# Reading an antibody interface, round by round

The surface this antibody covers is built around a helix that mixes charged and nonpolar side chains, with neighbouring loops and strand edges. It belongs to a dinitrogenase iron-molybdenum cofactor biosynthesis domain-containing protein from Prolixibacter. Every structure and outcome here comes from computation, with no bench measurement behind it.

Target: MKESLRFAFAVNQGHAFEKKHFGEAERFLIYEHRDDELSLIDEYQNPFIQSGEEFLHGSPRKGKAIISFLKELGVDVLVAREFGRNLHMVREYFIPVIISATCIGEVTEVLLKHIYWLKEEKRKTVRHYALYQINLGILKMPQRFDKNYQTEEQ

Starting antibody Fv: VH: QVQLVQSGAEVKKPGASVKVSCKASGYTFTRYPIHWVRQAPGQRLEWMGWINPSNGETRYSQKFQDRVTITRDTSTTTAYMELSSLRSEDTAVYYCALLYIYAPINGINIWGQGTMVTVSS VL: DIVMTQSPDSLAVSLGERATINCKSSQSDDDDAVAKGLFAWYQQKPGQPPNLLIYWGSTRASGVPDRFSGSGSGTDFTLTISSLQAEDVAVYYCHQGDIDIRTFGGGTKVEIK

Predicted starting complex, target first:
Amino acid sequence: MKESLRFAFAVNQGHAFEKKHFGEAERFLIYEHRDDELSLIDEYQNPFIQSGEEFLHGSPRKGKAIISFLKELGVDVLVAREFGRNLHMVREYFIPVIISATCIGEVTEVLLKHIYWLKEEKRKTVRHYALYQINLGILKMPQRFDKNYQTEEQ
Amino acid sequence: QVQLVQSGAEVKKPGASVKVSCKASGYTFTRYPIHWVRQAPGQRLEWMGWINPSNGETRYSQKFQDRVTITRDTSTTTAYMELSSLRSEDTAVYYCALLYIYAPINGINIWGQGTMVTVSS
Amino acid sequence: DIVMTQSPDSLAVSLGERATINCKSSQSDDDDAVAKGLFAWYQQKPGQPPNLLIYWGSTRASGVPDRFSGSGSGTDFTLTISSLQAEDVAVYYCHQGDIDIRTFGGGTKVEIK
Repeated sequence: MKESLRFAFAVNQGHAFEKKHFGEAERFLIYEHRDDELSLIDEYQNPFIQSGEEFLHGSPRKGKAIISFLKELGVDVLVAREFGRNLHMVREYFIPVIISATCIGEVTEVLLKHIYWLKEEKRKTVRHYALYQINLGILKMPQRFDKNYQTEEQ
Repeated sequence: QVQLVQSGAEVKKPGASVKVSCKASGYTFTRYPIHWVRQAPGQRLEWMGWINPSNGETRYSQKFQDRVTITRDTSTTTAYMELSSLRSEDTAVYYCALLYIYAPINGINIWGQGTMVTVSS
Repeated sequence: DIVMTQSPDSLAVSLGERATINCKSSQSDDDDAVAKGLFAWYQQKPGQPPNLLIYWGSTRASGVPDRFSGSGSGTDFTLTISSLQAEDVAVYYCHQGDIDIRTFGGGTKVEIK
């Protein structure tokens, strides 16, 4: 039947998108696209967040632990305000979507509207998915990556 | 209520293949990955790989990746693990399991009953 | 790769007394929360599949009695059975891993003295 896609939204306790990079998220909301609907199916605490203290989130080990957790939840698309230094690793496992909005409803509307592009990206046999951005209600693939990230070209 | 029921014991010769089935019931089959883990007599548990039943995506441990194939059939809610080029050291109990860590609603941790595979000349 | 070293290999404890099992992970990650979040304890009774006892280092799985507790962080983890019962005779395994590597310890056999 139709292919499904599963999304993880990196959010805080109030279900707004986490302002810092995805590793700082307090919770992950799991949305699934099936039969022309995008709906919340699960919600999980981030098992790797330490209480009360800031951590340096450049550790590849922490990034991989979160990736492993989300991959075991069947996630295809990771939606966050920032991916930090782990963007290259994230792209090996997920389609990354950078958002500027903090409102879940705005993001879900855009993702649903452009679901075909994300399904096409998932069907590719590449080991590094393209980076997408939601900007002004439009899903885009940026021409250029953040300077702090290793470029896709090797 | 949640169950994983495996196929029966098998006796194989070196060089053959074995395919073990794992029938899931009592939950939405496509929601959670299924893992395969084996245990040789008197030895530790060894993780072999997992499958995402919703899309068929797999990950294999490096030790087994050249010989193991994990598949699923969503219409029968069944996962399969096939191990090829069997050797005597592959004699073990093979388990399927829901090995997934999450908070706070459904701490599902269910193992199949195990399938003994004996490889002997 | 992660190497998990359990101690002791076997343990005999009188009914109602405390049993303590240790597990050391070879990982050198200085992020203690990550190490704890990837860490679990399993119980395997004779003739049965393993059963999850503790996940995230210290969280009891559903249905696990209060006498089981997990502690530790970083590279050193401990499973404690505060008052051993007859049904606790089993082999106990620590476990840690990520997306590509899942490693179990060698096991600790717990028996009634």

Numbering runs sequentially along each chain. Antibody residues are marked heavy or light, and the rest are the target's. Each round modifies the reference, meaning the best design so far.

## Round 1

Heavy Thr30 to Leu, light Leu38 to His and light Asp100 to Tyr are together predicted to weaken binding. The model cannot place this variant reliably. In the reference, heavy Thr30 hydrogen-bonds through its backbone to Arg6, light Leu38 rests against Phe48 and Ala65, and light Asp100 pairs with Lys64. Losing that charge pair or the nonpolar fit could be responsible.

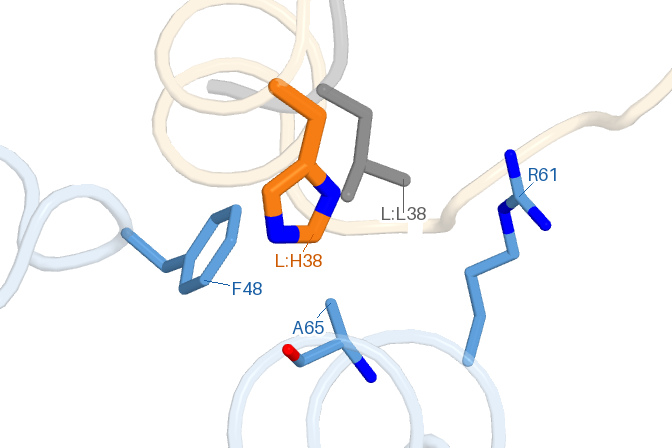
Light Leu38 (old, gray) to His (new, orange), overlaid on the earlier pose near the target's Phe48, Arg61 and Ala65 (blue). Here and below, any dashes link polar atoms that lie close in one sampled model; the text follows the consensus of the predictions, so the two can differ.

## Round 2

With heavy Asn55 to Arg and light Leu38 to Tyr, the antibody is more likely to bind, by the model. Heavy Asn55 only grazes Asp76 and Lys122, whereas arginine forms salt bridges with Glu3 and Asp76 and hydrogen-bonds to the Ser4 backbone. Light Tyr38 keeps leucine's partners. Reaching the acidic patch plausibly outweighs lost light-chain contacts with Arg61 and Lys64, though neither substitution is tested alone. Both carry forward.

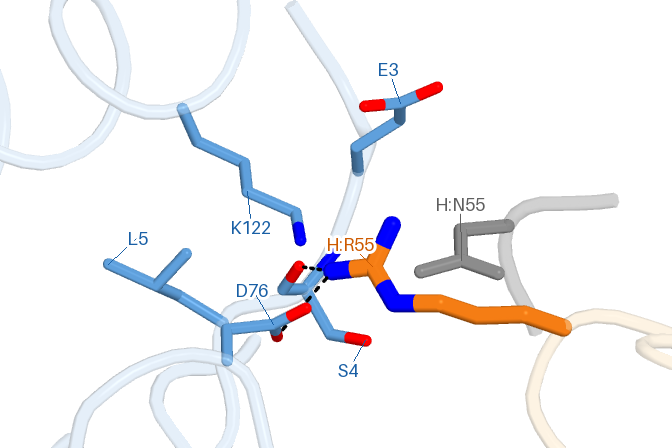
Heavy Asn55 to Arg, with the target's Glu3, Ser4, Asp76 and Lys122.

## Round 3

Combining heavy Tyr32 to Lys, light Asp32 to Glu and light Gly37 to Tyr is predicted to weaken binding sharply. No dependable pose emerges. In the reference, heavy Tyr32 lies against Tyr44, light Asp32 has no consistent partner, and light Gly37 skims Pro47 and Phe48. Removing one ring may cost packing, and adding another may crowd the loop.

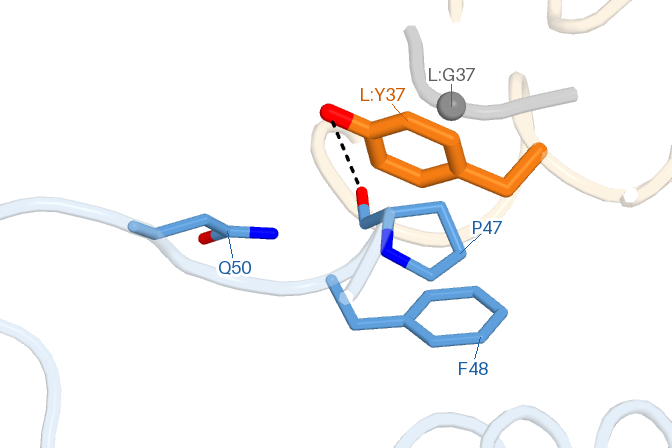
Light Gly37 to Tyr, near the target's Pro47, Phe48 and Gln50.

## Round 4

Heavy Pro33 to Leu is predicted to strengthen binding, and it joins the reference. Both residues lean on Glu72, so the direct contact explains little. Nearby, heavy Asn52 gains a hydrogen bond to the Gly74 backbone and heavy Ser54 gains one to Glu32. Replacing rigid proline may let the heavy loops settle more favorably.

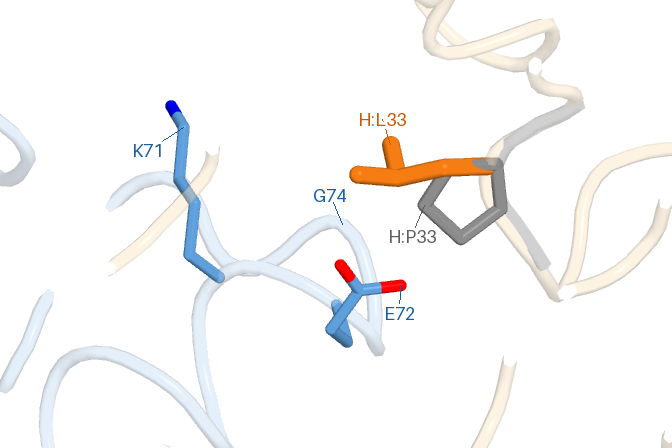
Heavy Pro33 to Leu, with the old binder overlaid on the new pose beside the target's Lys71, Glu72 and Gly74.

## Round 5

Heavy Arg31 to Ser, light Tyr38 to Gln and light Ile99 to Leu leave the antibody less likely to bind, by the model. The pose moves. Serine gives up heavy Arg31's salt bridge with Asp42 and its backbone bond to Arg6. Light 38 trades Ala65 for Phe48, and light Leu99 keeps Ser68 and Tyr93 but loses Lys64, Ile67 and Met89. The cost may lie on either chain.

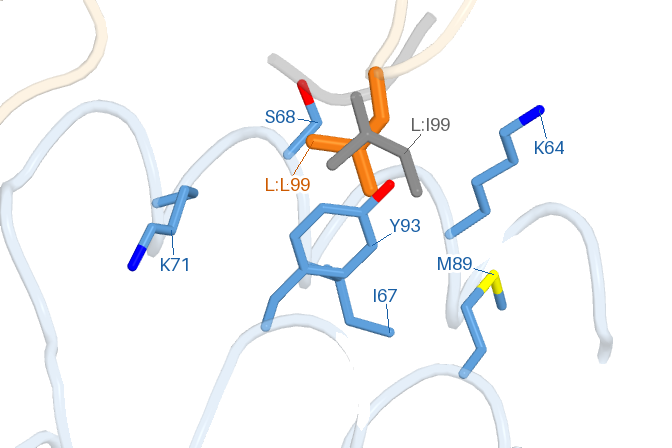
Light Ile99 to Leu, among the target's Lys64, Ile67, Ser68, Met89 and Tyr93.

## Round 6

After heavy Arg55 to Asp and light Asp100 to Glu, binding is predicted to weaken greatly. The model finds no convincing arrangement. In the reference, light Asp100 pairs with Arg127, and glutamate retains that negative charge. The heavy substitution reverses the charge facing Glu3 and Asp76, making repulsion the likelier culprit.

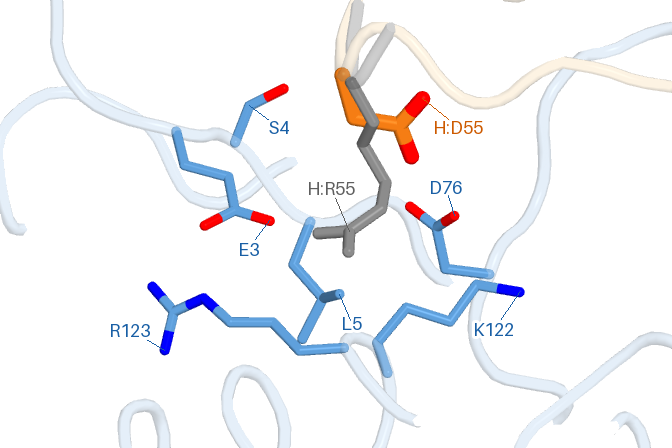
Heavy Arg55 to Asp, overlaid on the earlier pose near the target's Glu3, Ser4, Asp76 and Lys122.

## Round 7

Heavy Tyr100 to Ser makes the antibody far less likely to bind, by the model. Tyrosine presses against Glu72, which serine hardly reaches. Heavy Asn52 and Ser54 also lose hydrogen bonds, and heavy Arg55 loses its bridge to Glu3. The ring apparently supports the fit well beyond its own contact.

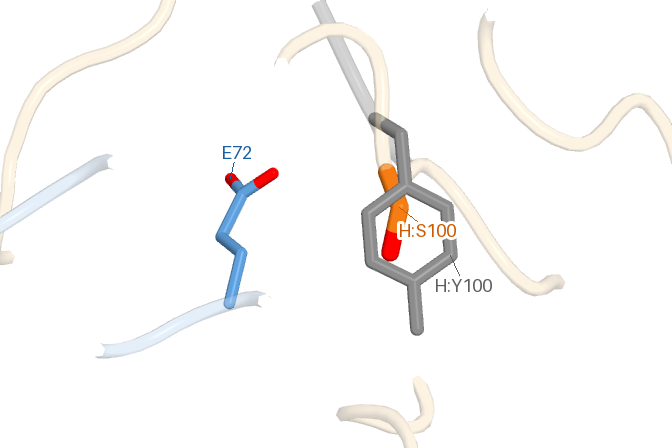
Heavy Tyr100 to Ser, beside the target's Glu72.

## Round 8

Pairing heavy Leu33 to Met with light Ile99 to Leu is predicted to weaken binding substantially. Heavy 33 switches from Glu72 to Lys71, while light 99 exchanges Met89 for Lys71. The antibody shifts, breaking heavy-chain hydrogen bonds to Ser4, Arg6 and Gly74. Both substitutions stay hydrophobic, which suggests that shape matters at one or both sites.

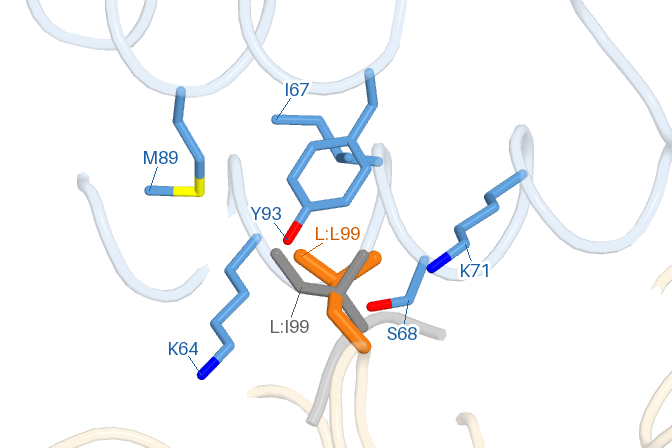
Light Ile99 to Leu, with the target's Lys64, Ile67, Ser68, Lys71, Met89 and Tyr93.

## Round 9

Heavy Ser54 to Asn, light Ala33 to Leu and light Ala35 to Ser are predicted to strengthen binding, giving a new reference. Heavy Asn54 drops serine's bond to Glu32 but hydrogen-bonds to both the side chain and backbone of Ser4. Light 33 moves from Glu54 to Phe48 and Gln50, where an aromatic ring offers leucine a suitable surface. Light 35 has no regular partner either way. Light Gln27 also regains Arg61, so the benefit may be shared.

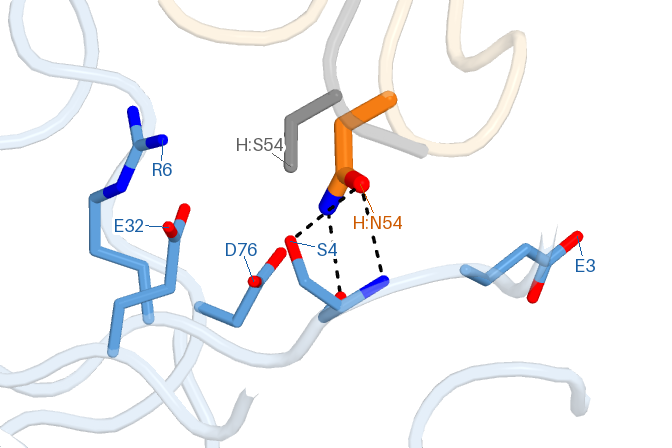
Heavy Ser54 to Asn, near the target's Ser4, Arg6 and Glu32.

## Round 10

Light Gln27 to Tyr and light Leu33 to Thr leave predicted binding essentially unchanged. Tyrosine still lies against Arg61 but lacks glutamine's hydrogen bond, and threonine keeps Phe48 while releasing Gln50. These positions seem tolerant, unless the effects cancel. The reference stays.

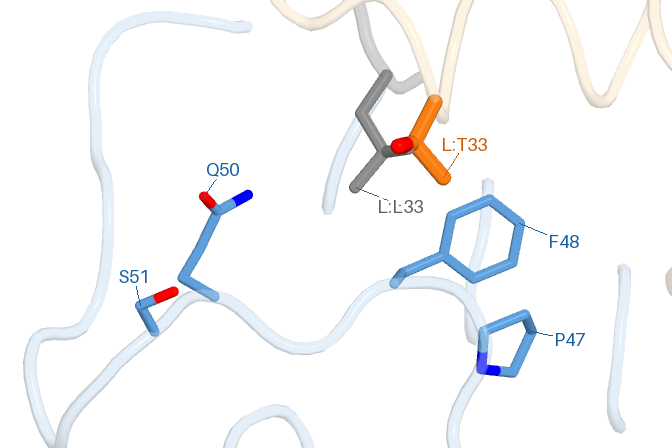
Light Leu33 to Thr, beside the target's Pro47, Phe48 and Gln50.

## Round 11

With heavy Leu33 to Gln, the antibody is less likely to bind, by the model. Glutamine scarcely meets Glu72, and in the altered pose heavy Tyr100 loses that residue too, although heavy Ile101 picks it up. Leucine's gain over proline and glutamine suggests that a branched, nonpolar side chain helps seat this region.

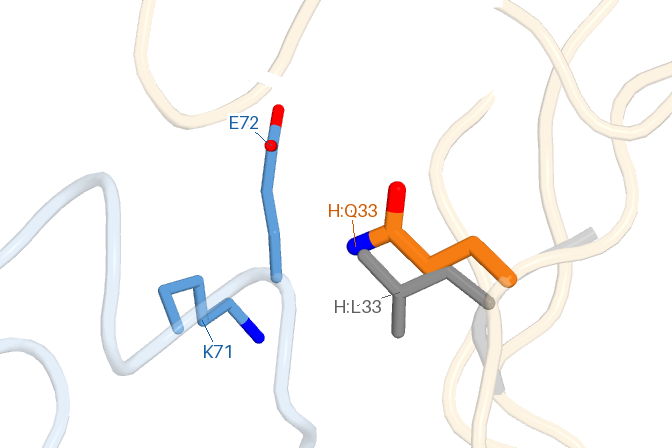
Heavy Leu33 to Gln, next to the target's Lys71 and Glu72.

## Round 12

Heavy Trp50 to Phe is predicted to weaken binding by a wide margin. Either ring only brushes Lys71, so local contacts do not explain the drop. Farther away, light Gln27 and Val34 lose hold of Arg61. Tryptophan may brace the antibody's own loops.

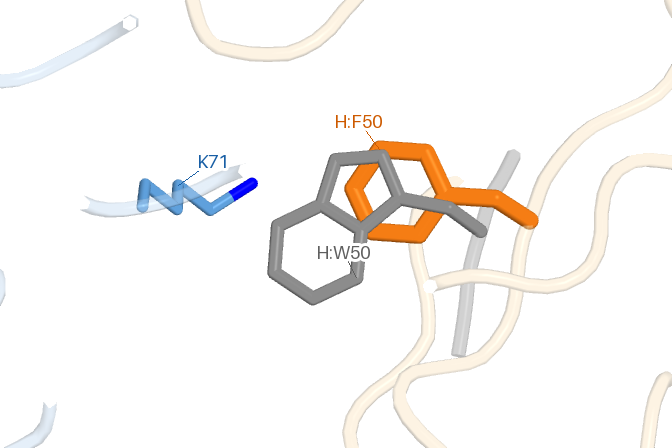
Heavy Trp50 to Phe, near the target's Lys71.

## Round 13

Light Ile99 to Val and light Asp100 to Glu make binding less likely, by the model. Valine keeps the backbone bond to Ser68 and picks up Lys64, but loses Lys71 and Glu72. Glutamate bridges to Lys71 and Arg127 instead of Lys64 and gives up aspartate's hydrogen bond to Tyr93. Even small changes in length may unsettle this loop's fit.

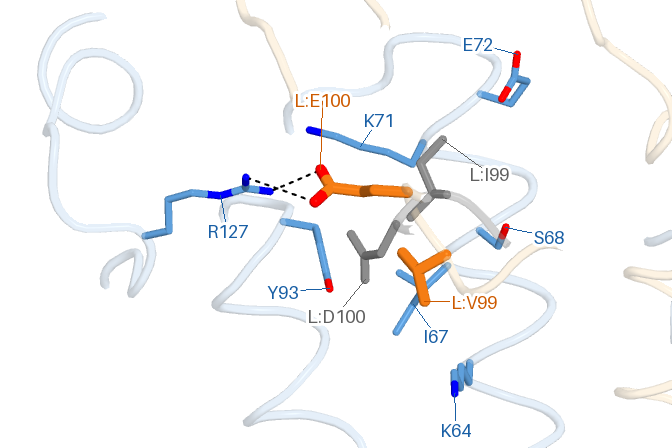
Light Ile99 to Val and Asp100 to Glu, with the target's Lys64, Ser68, Lys71, Glu72, Tyr93 and Arg127.

## Round 14

Light Gly37 to Ala together with light Tyr38 to Gln is predicted to strengthen binding, and both are kept. Alanine's methyl reaches Phe48, which glycine hardly touches. Light Tyr38 lies against Arg61 and Ala65 and bonds to the Arg61 backbone, whereas glutamine hydrogen-bonds to Arg61 without that packing. Heavy Tyr102 now meets Ala65, perhaps using the freed space. The same glutamine is part of the round 5 setback, so its companions appear to matter.

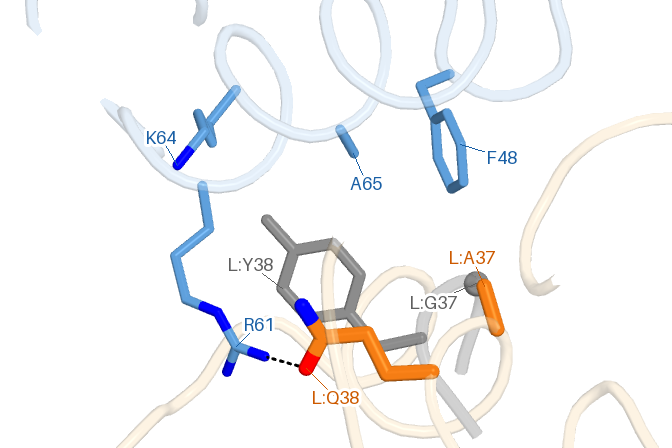
Light Gly37 to Ala and Tyr38 to Gln, with the target's Phe48, Arg61 and Ala65.

## What this target wants

The round 14 design is the best overall, with a confidently modelled interface, and it is predicted to bind far more strongly than the start. It carries heavy Leu33, Asn54 and Arg55, plus light Leu33, Ser35, Ala37 and Gln38.

Final design: VH: QVQLVQSGAEVKKPGASVKVSCKASGYTFTRYLIHWVRQAPGQRLEWMGWINPNRGETRYSQKFQDRVTITRDTSTTTAYMELSSLRSEDTAVYYCALLYIYAPINGINIWGQGTMVTVSS VL: DIVMTQSPDSLAVSLGERATINCKSSQSDDDDLVSKAQFAWYQQKPGQPPNLLIYWGSTRASGVPDRFSGSGSGTDFTLTISSLQAEDVAVYYCHQGDIDIRTFGGGTKVEIK

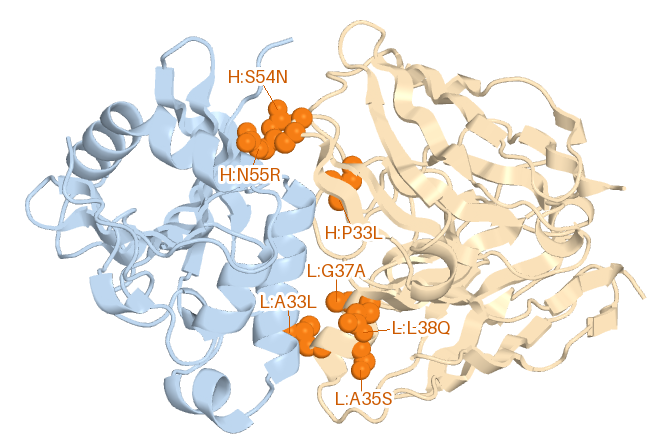
The final complex, with the target pale blue, the antibody pale orange and side chains that differ from the start as orange spheres.

The predictions favor firm coverage of the target's helix around Glu72. Heavy Tyr100 packs against that glutamate, the backbone of heavy 101 to 103 hydrogen-bonds to it, and light Arg102 pairs with it. Heavy Tyr102 spans Phe48, Ala65, Ser68 and Phe69. Single substitutions give the clearest support for tyrosine at heavy 100, tryptophan at heavy 50 and leucine at heavy 33, although the last two lack firm target contacts in the final model.

Around this core, the favored designs match local charge: heavy Arg55 faces Glu3, heavy Arg31 faces Asp42, heavy Glu57 meets Lys71 and Lys122, and light Asp100 meets Lys64 and Arg127. Heavy Asn54 and light Gln38 supply hydrogen bonds to Ser4 and Arg61, while light Leu33 and Ala37 give Phe48 nonpolar neighbours.

The predictions argue against shrinking heavy Trp50 or Tyr100, or putting glutamine at heavy 33. More tentatively, since these changes come in groups, they discourage an acid at heavy 55, a bulky ring at light 37 and even conservative replacements of light Ile99 or Asp100.